A minibinder against a DUF4878 domain-containing protein

The target, a DUF4878 domain-containing protein from the Bacteroidota/Chlorobiota group, had this sequence: MNRNFVLIVCVTLLAGCSSSKPTEEQLNNADYGLYPENYVDIAKAWLTDQYSSLSASGVRDLSIAKPVKGYQSGSLFDSGGPVFGYETEITYSVTASTGRRMATTRYRVLLLIRDGKVIRSKETTQ

The starting binder, 74 residues long, was: NFPPEVELPPEEDDPEFRRAFREFMARMEEFFRRNPGPNVRMPGGKSPPEYFAEQLQRFLEDFDRREAARRAAQ

Co-folded model of the target and the binder:
């Protein structure tokens, strides 16, 4: 009976380890790279790569926030530790349509930018 | 990754469509439950969001095709 509890606790601990917050000293001393002046173009290029097989008319309502210094953590099984850079939040929708019916999916994604490219992405909900 | 939430137009009130849509979403939820993680490669090497978008488009097309066939049979 305790095996299910152990599994739940282990999953929680792994998620906690994967989401370790950098110390204030790490945040102050981190190298975030250069501010991505072309962040709009970088975000748009990322979207094109994500939806390379879809018709361009499927992606709508793109909003690209001004980047701020940020970080994203790797999983427990990656190199570990946070990766620093400039992070932008983008929102967009993808509409499926047949002329008779339509359905719209909304996405919110955090893009971590470094050296002129997106190096990490994380979907957030709502 | 779970499939994202999908919005239908407020005027979409066809009960047969809504039932089929709920069944489609349940199938997608099961698929993504069996294939978890952001690094999972979908069929054709697609990202999870692109794969879901394609499945949703196909679902709409398939439903419309079946609806048209039913109307033609009347």
């Amino acid at each position: 009976m305790n095996r299910n509890f152990v599994l739940i606790v282990c999953v929680t601990l792994l998620a906690g380890c994967s989401s370790s917050k950098p110390t204030e000293e790490q945040l102050n001393n981190a190298d975030y790279g250069l501010y991505p002046e072309n962040y709009v173009d970088i975000a748009k290029a990322w979207l094109t790569d994500q939806y390379s097989s879809l018709s361009a008319s499927g992606v709508r309502d793109l909003s690209i926030a001004k980047p701020v210094k940020g970080y994203q953590s790797g999983s427990l099984f990656d190199s570990g530790g946070p990766v620093f850079g400039y992070e932008t939040e983008i929102t967009y929708s993808v509409t499926a349509s047949t002329g008779r019916r339509m359905a719209t999916t909304r996405y919110r994604v955090l893009l971590l930018i470094r050296d002129g490219k997106v190096i990490r992405s994380k979907e957030t909900t709502q | 990754n779970f499939p994202p939430e999908v919005e239908l137009p407020p005027e979409e009130d066809d009960p047969e469509f809504r039932r089929a849509f709920r069944e489609f979403m349940a199938r997608m939820e099961e698929f993504f439950r069996r294939n978890p993680g952001p690094n999972v490669r979908m069929p054709g090497g697609k990202s999870p969001p692109e794969y879901f978008a394609e499945q949703l488009q196909r679902f709409l097309e398939d439903f419309d095709r079946r609806e048209a066939a039913r109307r033609a049979a009347q």

The site lay mainly along the target's strands, from Tyr92 to Val109, including a loop bearing Arg100 and Arg101. Beside them sat Glu123 and the stretch from Trp46 to Leu54. The binder met this surface chiefly with its N-terminal loop and second helix. All structures and binding effects described here were computed, not measured, and may be mistaken. Each trial was compared with the reference, the best design up to that point, and its mutations were kept only if it improved on that design.

The first trial changed leucine 56 to threonine and glutamate 61 to valine, and was predicted to be severely harmful. On the binder's second helix, Leu56 had rested against target Ala96 and Ala103, while Glu61 only grazed target Thr98. The variant could not be placed reliably on the target. Threonine, shorter and more polar, may have covered the alanines poorly, although either mutation could have been responsible.

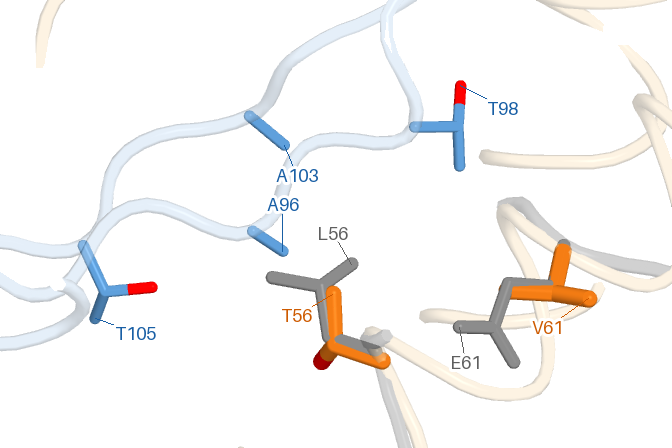
Leucine 56 to threonine and glutamate 61 to valine, overlaid on the reference pose near target Ala96, Thr98 and Ala103, with old side chains gray, new ones orange and target residues blue. Throughout, dashed lines are the polar contacts of just the one model drawn; a bond that most other predictions lack is treated as absent in the text.

Glutamate 50 to asparagine, with phenylalanine 63 to methionine, was predicted to be harmless but no improvement. Asn50 still touched target Tyr51 but lost the glutamate's hydrogen bonds to target Ser53 and Leu54. Met63 only brushed target Arg101, where the phenyl ring had lain, and binder Leu60 now met that arginine. The lost contacts seemed dispensable, and the reference stood.

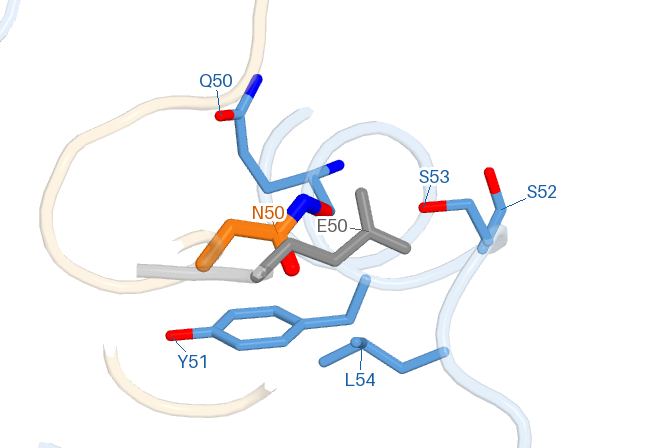
Glutamate 50 to asparagine, beside target Tyr51, Ser53 and Leu54.

Next came leucine 56 to isoleucine and glutamate 61 to alanine, predicted to be very damaging. No dependable complex emerged. Isoleucine is as hydrophobic as leucine but branches nearer the backbone, so shape may have mattered over the target's alanines. Glu61 had again been replaced as well, leaving the cause open.

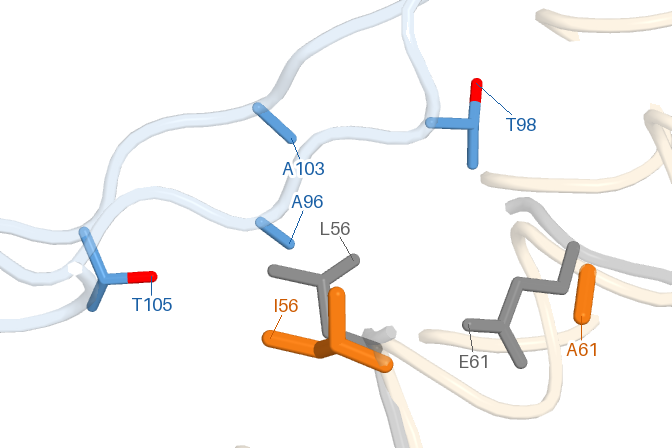
Leucine 56 to isoleucine and glutamate 61 to alanine, overlaid on the reference pose near target Ala96, Thr98 and Ala103.

Glutamate 5 to histidine and leucine 56 to tryptophan were together predicted to be highly damaging. Glu5, in the binder's loop, had only skimmed target Thr104 to Arg106. The variant's placement was uncertain, but a bulky indole could plausibly have held the helix away from the surface that leucine had fitted.

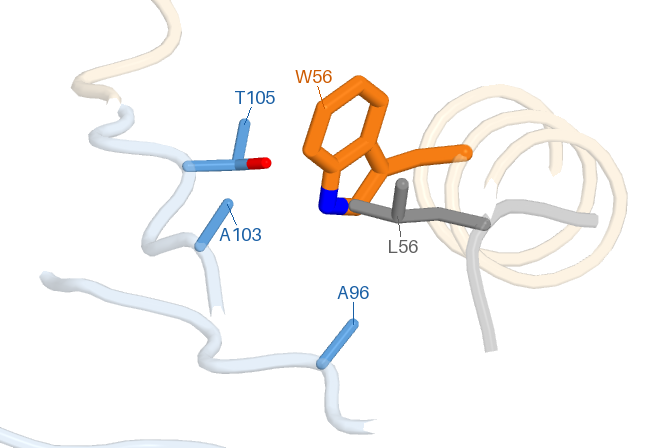
Leucine 56 to tryptophan, near target Ala96, Ala103 and Thr105.

A trial of valine 6 to histidine and arginine 71 to tyrosine was predicted to be very harmful, and left the binding mode unresolved. Binder Val6 had sat against target Ala103, a small nonpolar patch perhaps ill suited to a polar ring. Removing Arg71 should have eased repulsion from target Arg100, but any such benefit was not apparent.

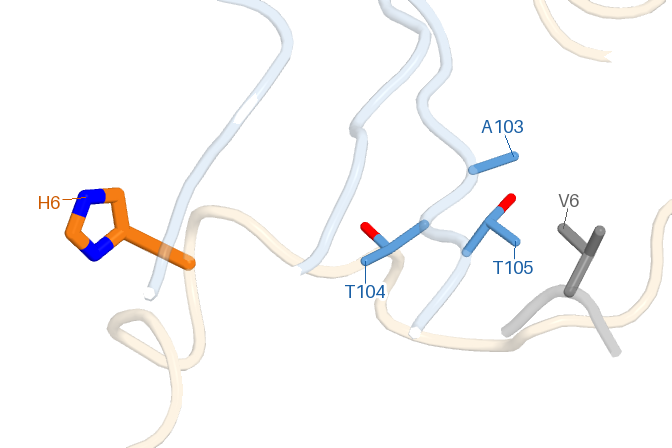
Valine 6 to histidine, overlaid on the reference pose near target Ala103, Thr104 and Thr105.

Glutamate 5 to asparagine, paired with phenylalanine 63 to aspartate, was predicted to be severely damaging. Aspartate might have been expected to attract target Arg101, yet no convincing arrangement appeared. Since methionine had been accepted here, position 63 may have needed nonpolar bulk, against the arginine or within the binder. The loop mutation could also have contributed.

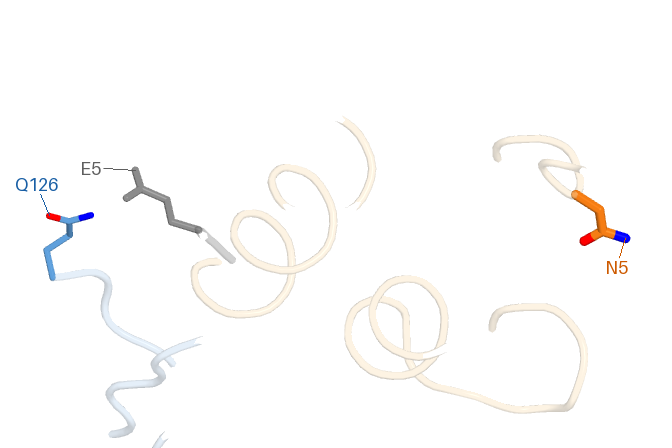
Glutamate 5 to asparagine, overlaid on the reference pose with target Gln126.

Proline 9 to valine and arginine 71 to tyrosine were predicted to be tolerated, without enough change to replace the reference. Pro9 had leaned on target Met102; valine, which has the amide hydrogen that proline lacks, made a backbone hydrogen bond to it. Tyr71 made no lasting contact, and binder Glu12 lost its salt bridge to target Arg101. Acceptance of Tyr71 pointed to His6 as the likelier problem in the fifth trial.

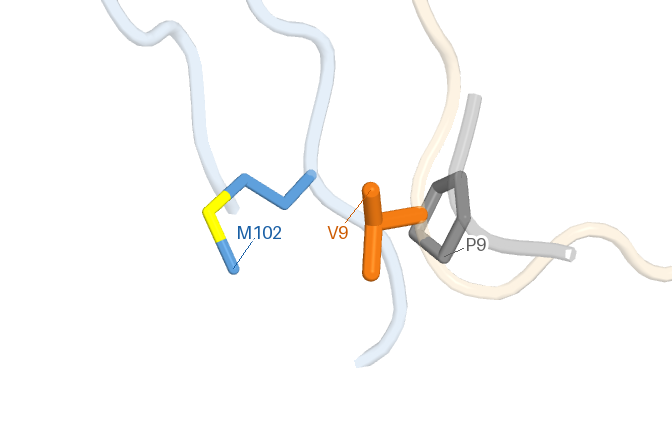
Proline 9 to valine, beside target Met102.

Leucine 56 to isoleucine, now with arginine 71 to lysine, was predicted to be strongly harmful. Again the complex was poorly defined. Lysine preserved the charge at a position that had accepted tyrosine, and Glu61 was intact, so the best inference was that target Ala96 and Ala103 favored leucine's particular shape.

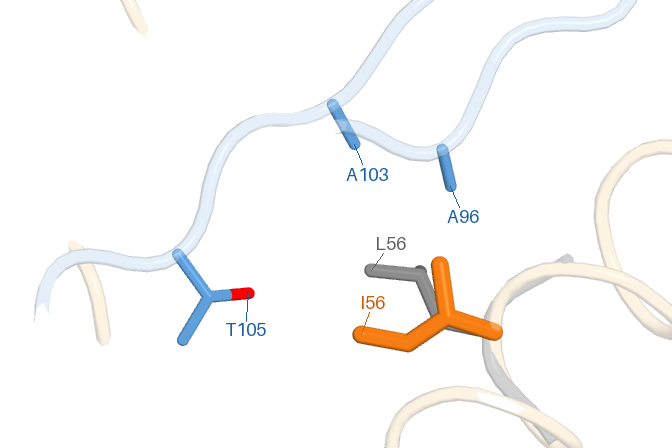
Leucine 56 to isoleucine, overlaid on the reference pose near target Ala96, Ala103 and Thr105.

The ninth trial, serine 47 to threonine with leucine 60 to alanine, was predicted to be very damaging. Binder Ser47 had hydrogen-bonded to the backbone of target Gln50, and Leu60, a helical turn beyond Leu56, had covered target Ala96 and Met102. With no trustworthy structure the cause remained uncertain, but alanine would have left much of that patch bare.

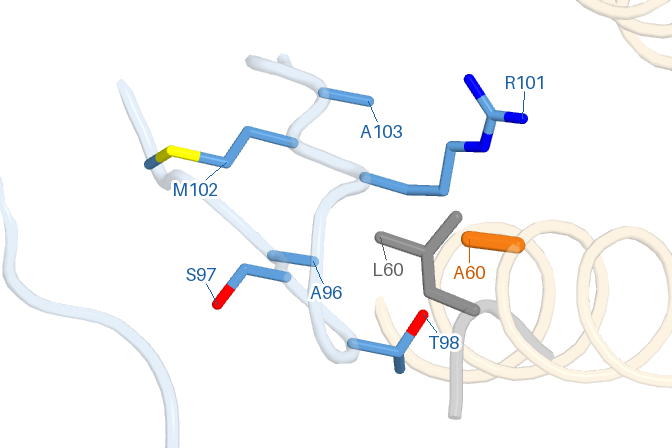
Leucine 60 to alanine, near target Ala96, Thr98 and Met102.

Glutamate 50 to tryptophan and leucine 60 to proline were predicted to be severely harmful, yielding no settled binding mode. Proline would have removed the leucine's nonpolar contacts and probably distorted the binder's helix. Tryptophan may also have crowded the target loop from Tyr51 to Leu54.

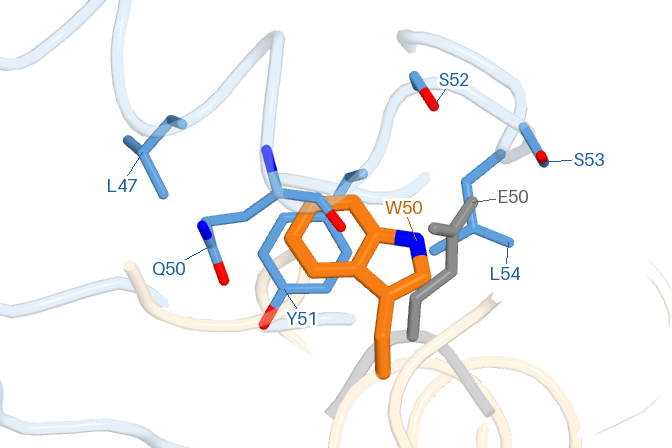
Glutamate 50 to tryptophan, overlaid on the reference pose near target Tyr51, Ser53 and Leu54.

For glutamate 12 to tyrosine with glutamate 50 to histidine, the effect was predicted to be highly damaging. The variant found no clear position on the target. Both Glu12's salt bridge to target Arg101 and Glu50's hydrogen bonds had been lost before at no evident cost, so their absence explained little. The incoming rings, or the combined loss, may have mattered more.

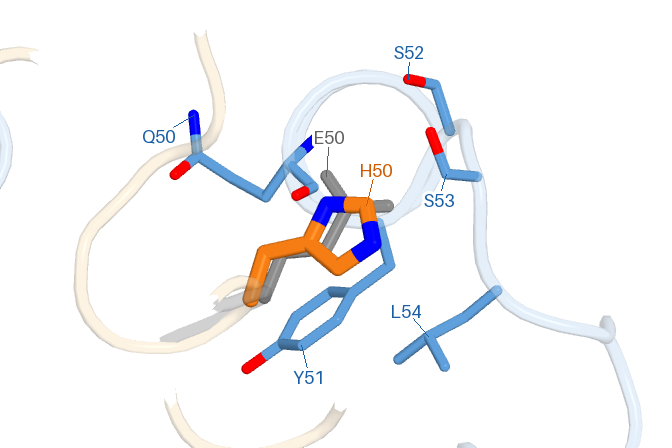
Glutamate 50 to histidine, overlaid on the reference pose near target Tyr51, Ser53 and Leu54.

Glutamate 5 to glutamine and proline 49 to tyrosine were predicted to be greatly advantageous, and this design became the reference. Near the start of the second helix, Pro49 had touched target Tyr51 and Tyr107. Tyr49 reached further, to target Trp46, Gln50 and Glu123, and hydrogen-bonded to the glutamate. Gln5 made a backbone hydrogen bond with target Arg106. A ring with a polar tip seemed well matched to this aromatic, acid-edged patch, though neither mutation was tested alone.

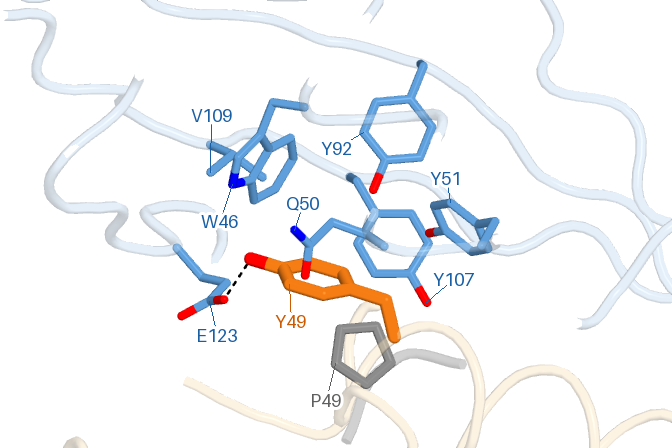
Proline 49 to tyrosine, among target Trp46, Gln50, Tyr51, Tyr107 and Glu123.

On this background, glutamate 50 to arginine with leucine 60 to glutamine was predicted to be very harmful. No reliable complex formed. Glutamine put a polar group where leucine had covered target Ala96, Thr98 and Met102, and the long, positive arginine may have suited the target's Ser53 loop poorly. Either could have accounted for the result.

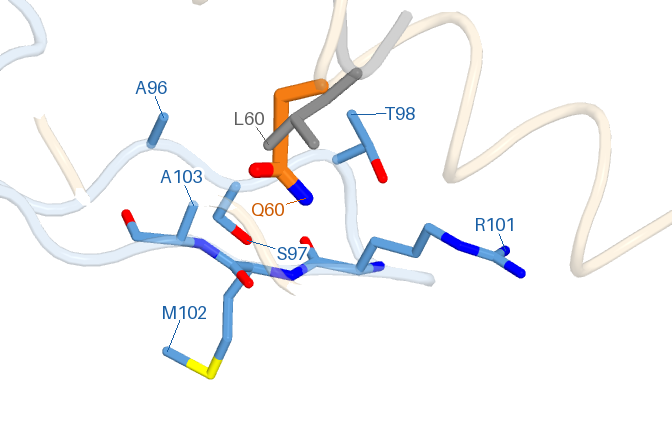
Leucine 60 to glutamine, overlaid on the reference pose near target Ala96, Thr98 and Met102.

Phenylalanine 2 to valine and phenylalanine 52 to asparagine were predicted to be strongly damaging, with the binder's placement left in doubt. Binder Phe2 had lain against target Tyr107 and Glu123, and binder Phe52 against target Thr105. Losing both rings probably removed nonpolar cover from the strands and may have loosened the binder's own structure.

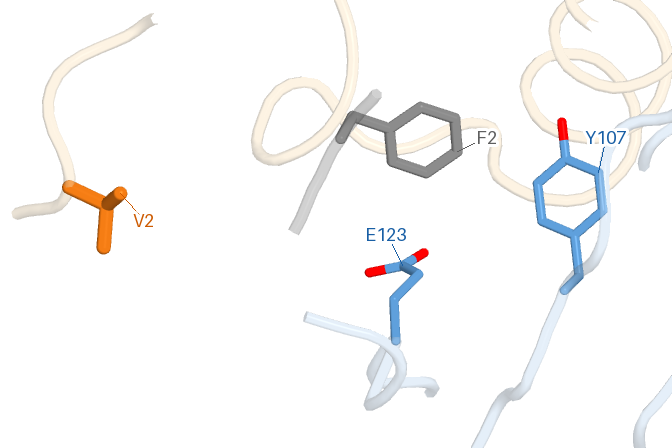
Phenylalanine 2 to valine, overlaid on the reference pose near target Tyr107 and Glu123.

Proline 48 to arginine, together with alanine 53 to aspartate, was predicted to be clearly helpful, and both joined Gln5 and Tyr49 in the reference. Neither helix position had made steady contact before. Arg48 now formed a salt bridge with target Glu123, while Asp53 hydrogen-bonded to target Tyr51 and Tyr107 and touched Val94. These complementary pairings apparently outweighed the loss of binder Glu7's salt bridge to target Arg106, although their separate shares were unknown.

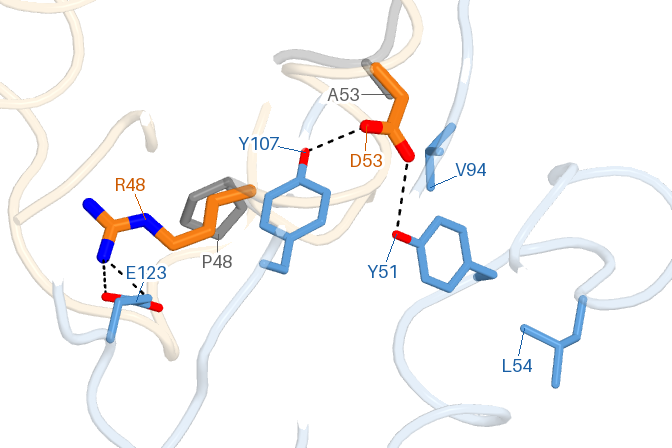
Alanine 53 to aspartate and proline 48 to arginine, near target Tyr51, Val94, Tyr107 and Glu123.

Valine 6 to asparagine with leucine 8 to tryptophan was predicted to be severely damaging. Both loop residues had rested on target Ala103, and Val6 also on Thr105. The variant gave no credible arrangement, perhaps because one replacement was too polar and the other too large for close approach to the strand.

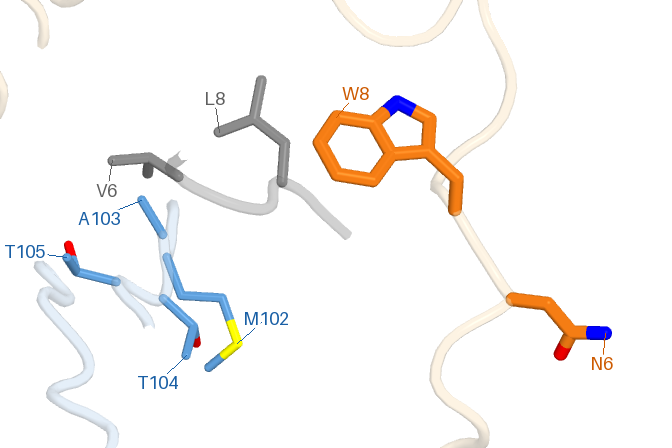
Leucine 8 to tryptophan and valine 6 to asparagine, overlaid on the reference pose along target Met102 to Thr105.

Proline 4 to tyrosine and glutamine 57 to threonine were predicted to be plainly harmful. Tyr4 kept the proline's contact with target Tyr107 and traded Thr105 for Glu123, while binder Phe2 lost hold of both Tyr107 and Glu123, suggesting displacement. On the helix, the shorter Thr57 scarcely reached target Ala96 and lost the glutamine's hydrogen bond to the backbone of target Ser97.

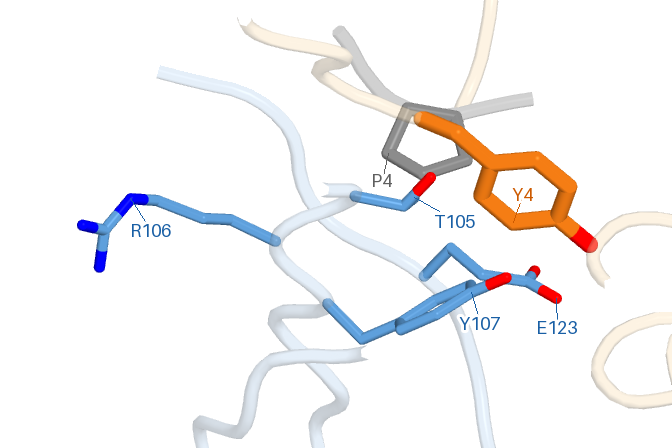
Proline 4 to tyrosine, near target Thr105, Tyr107 and Glu123.

Glutamate 12 to isoleucine and aspartate 64 to threonine were predicted to be very damaging, and no well-defined complex resulted. Both acids had formed salt bridges with target Arg101, and Asp64 had also hydrogen-bonded to target Thr98. Removing them together probably left this basic loop with too little opposing charge.

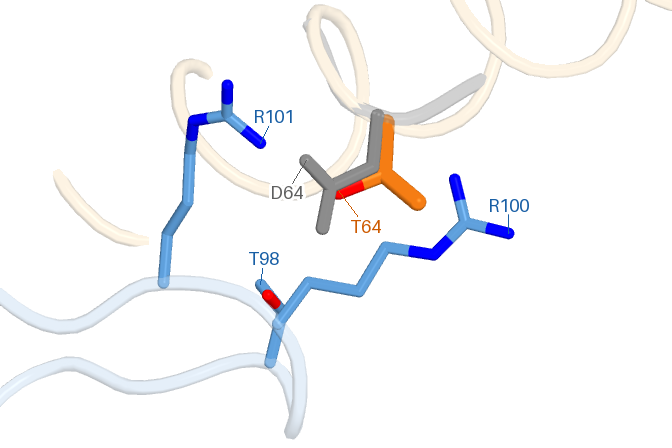
Aspartate 64 to threonine, overlaid on the reference pose near target Thr98, Arg100 and Arg101.

The best design overall came from the fifteenth trial and carried Gln5, Arg48, Tyr49 and Asp53. It was predicted to bind far better than the starting design, with a confidently modelled interface. Its sequence was: NFPPQVELPPEEDDPEFRRAFREFMARMEEFFRRNPGPNVRMPGGKSRYEYFDEQLQRFLEDFDRREAARRAAQ

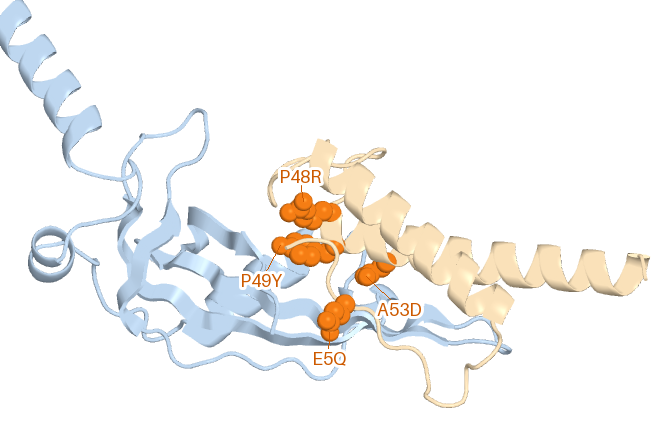
The final complex, with the target pale blue, the binder pale orange and side chains differing from the start as orange spheres.

Because mutations came in pairs, preferences at single positions remained inferences. The predictions favored binder leucines at 56 and 60 over the target's Ala96, Met102 and Ala103, with Val6, Leu8, Phe2, Pro4 and Phe52 covering the adjoining strand surface. Around target Trp46, Tyr51, Tyr107 and Glu123, they favored tyrosine at binder position 49, arginine at 48 and aspartate at 53. Toward the loop bearing target Arg101, they favored keeping the binder's Gln57, acids such as Asp64, and a sizeable nonpolar residue at 63. The changes to avoid were any of the tested replacements for the two leucines, even isoleucine at 56, along with polar residues at 6, rings or arginine at 50, and removal of several acids facing the target's arginines.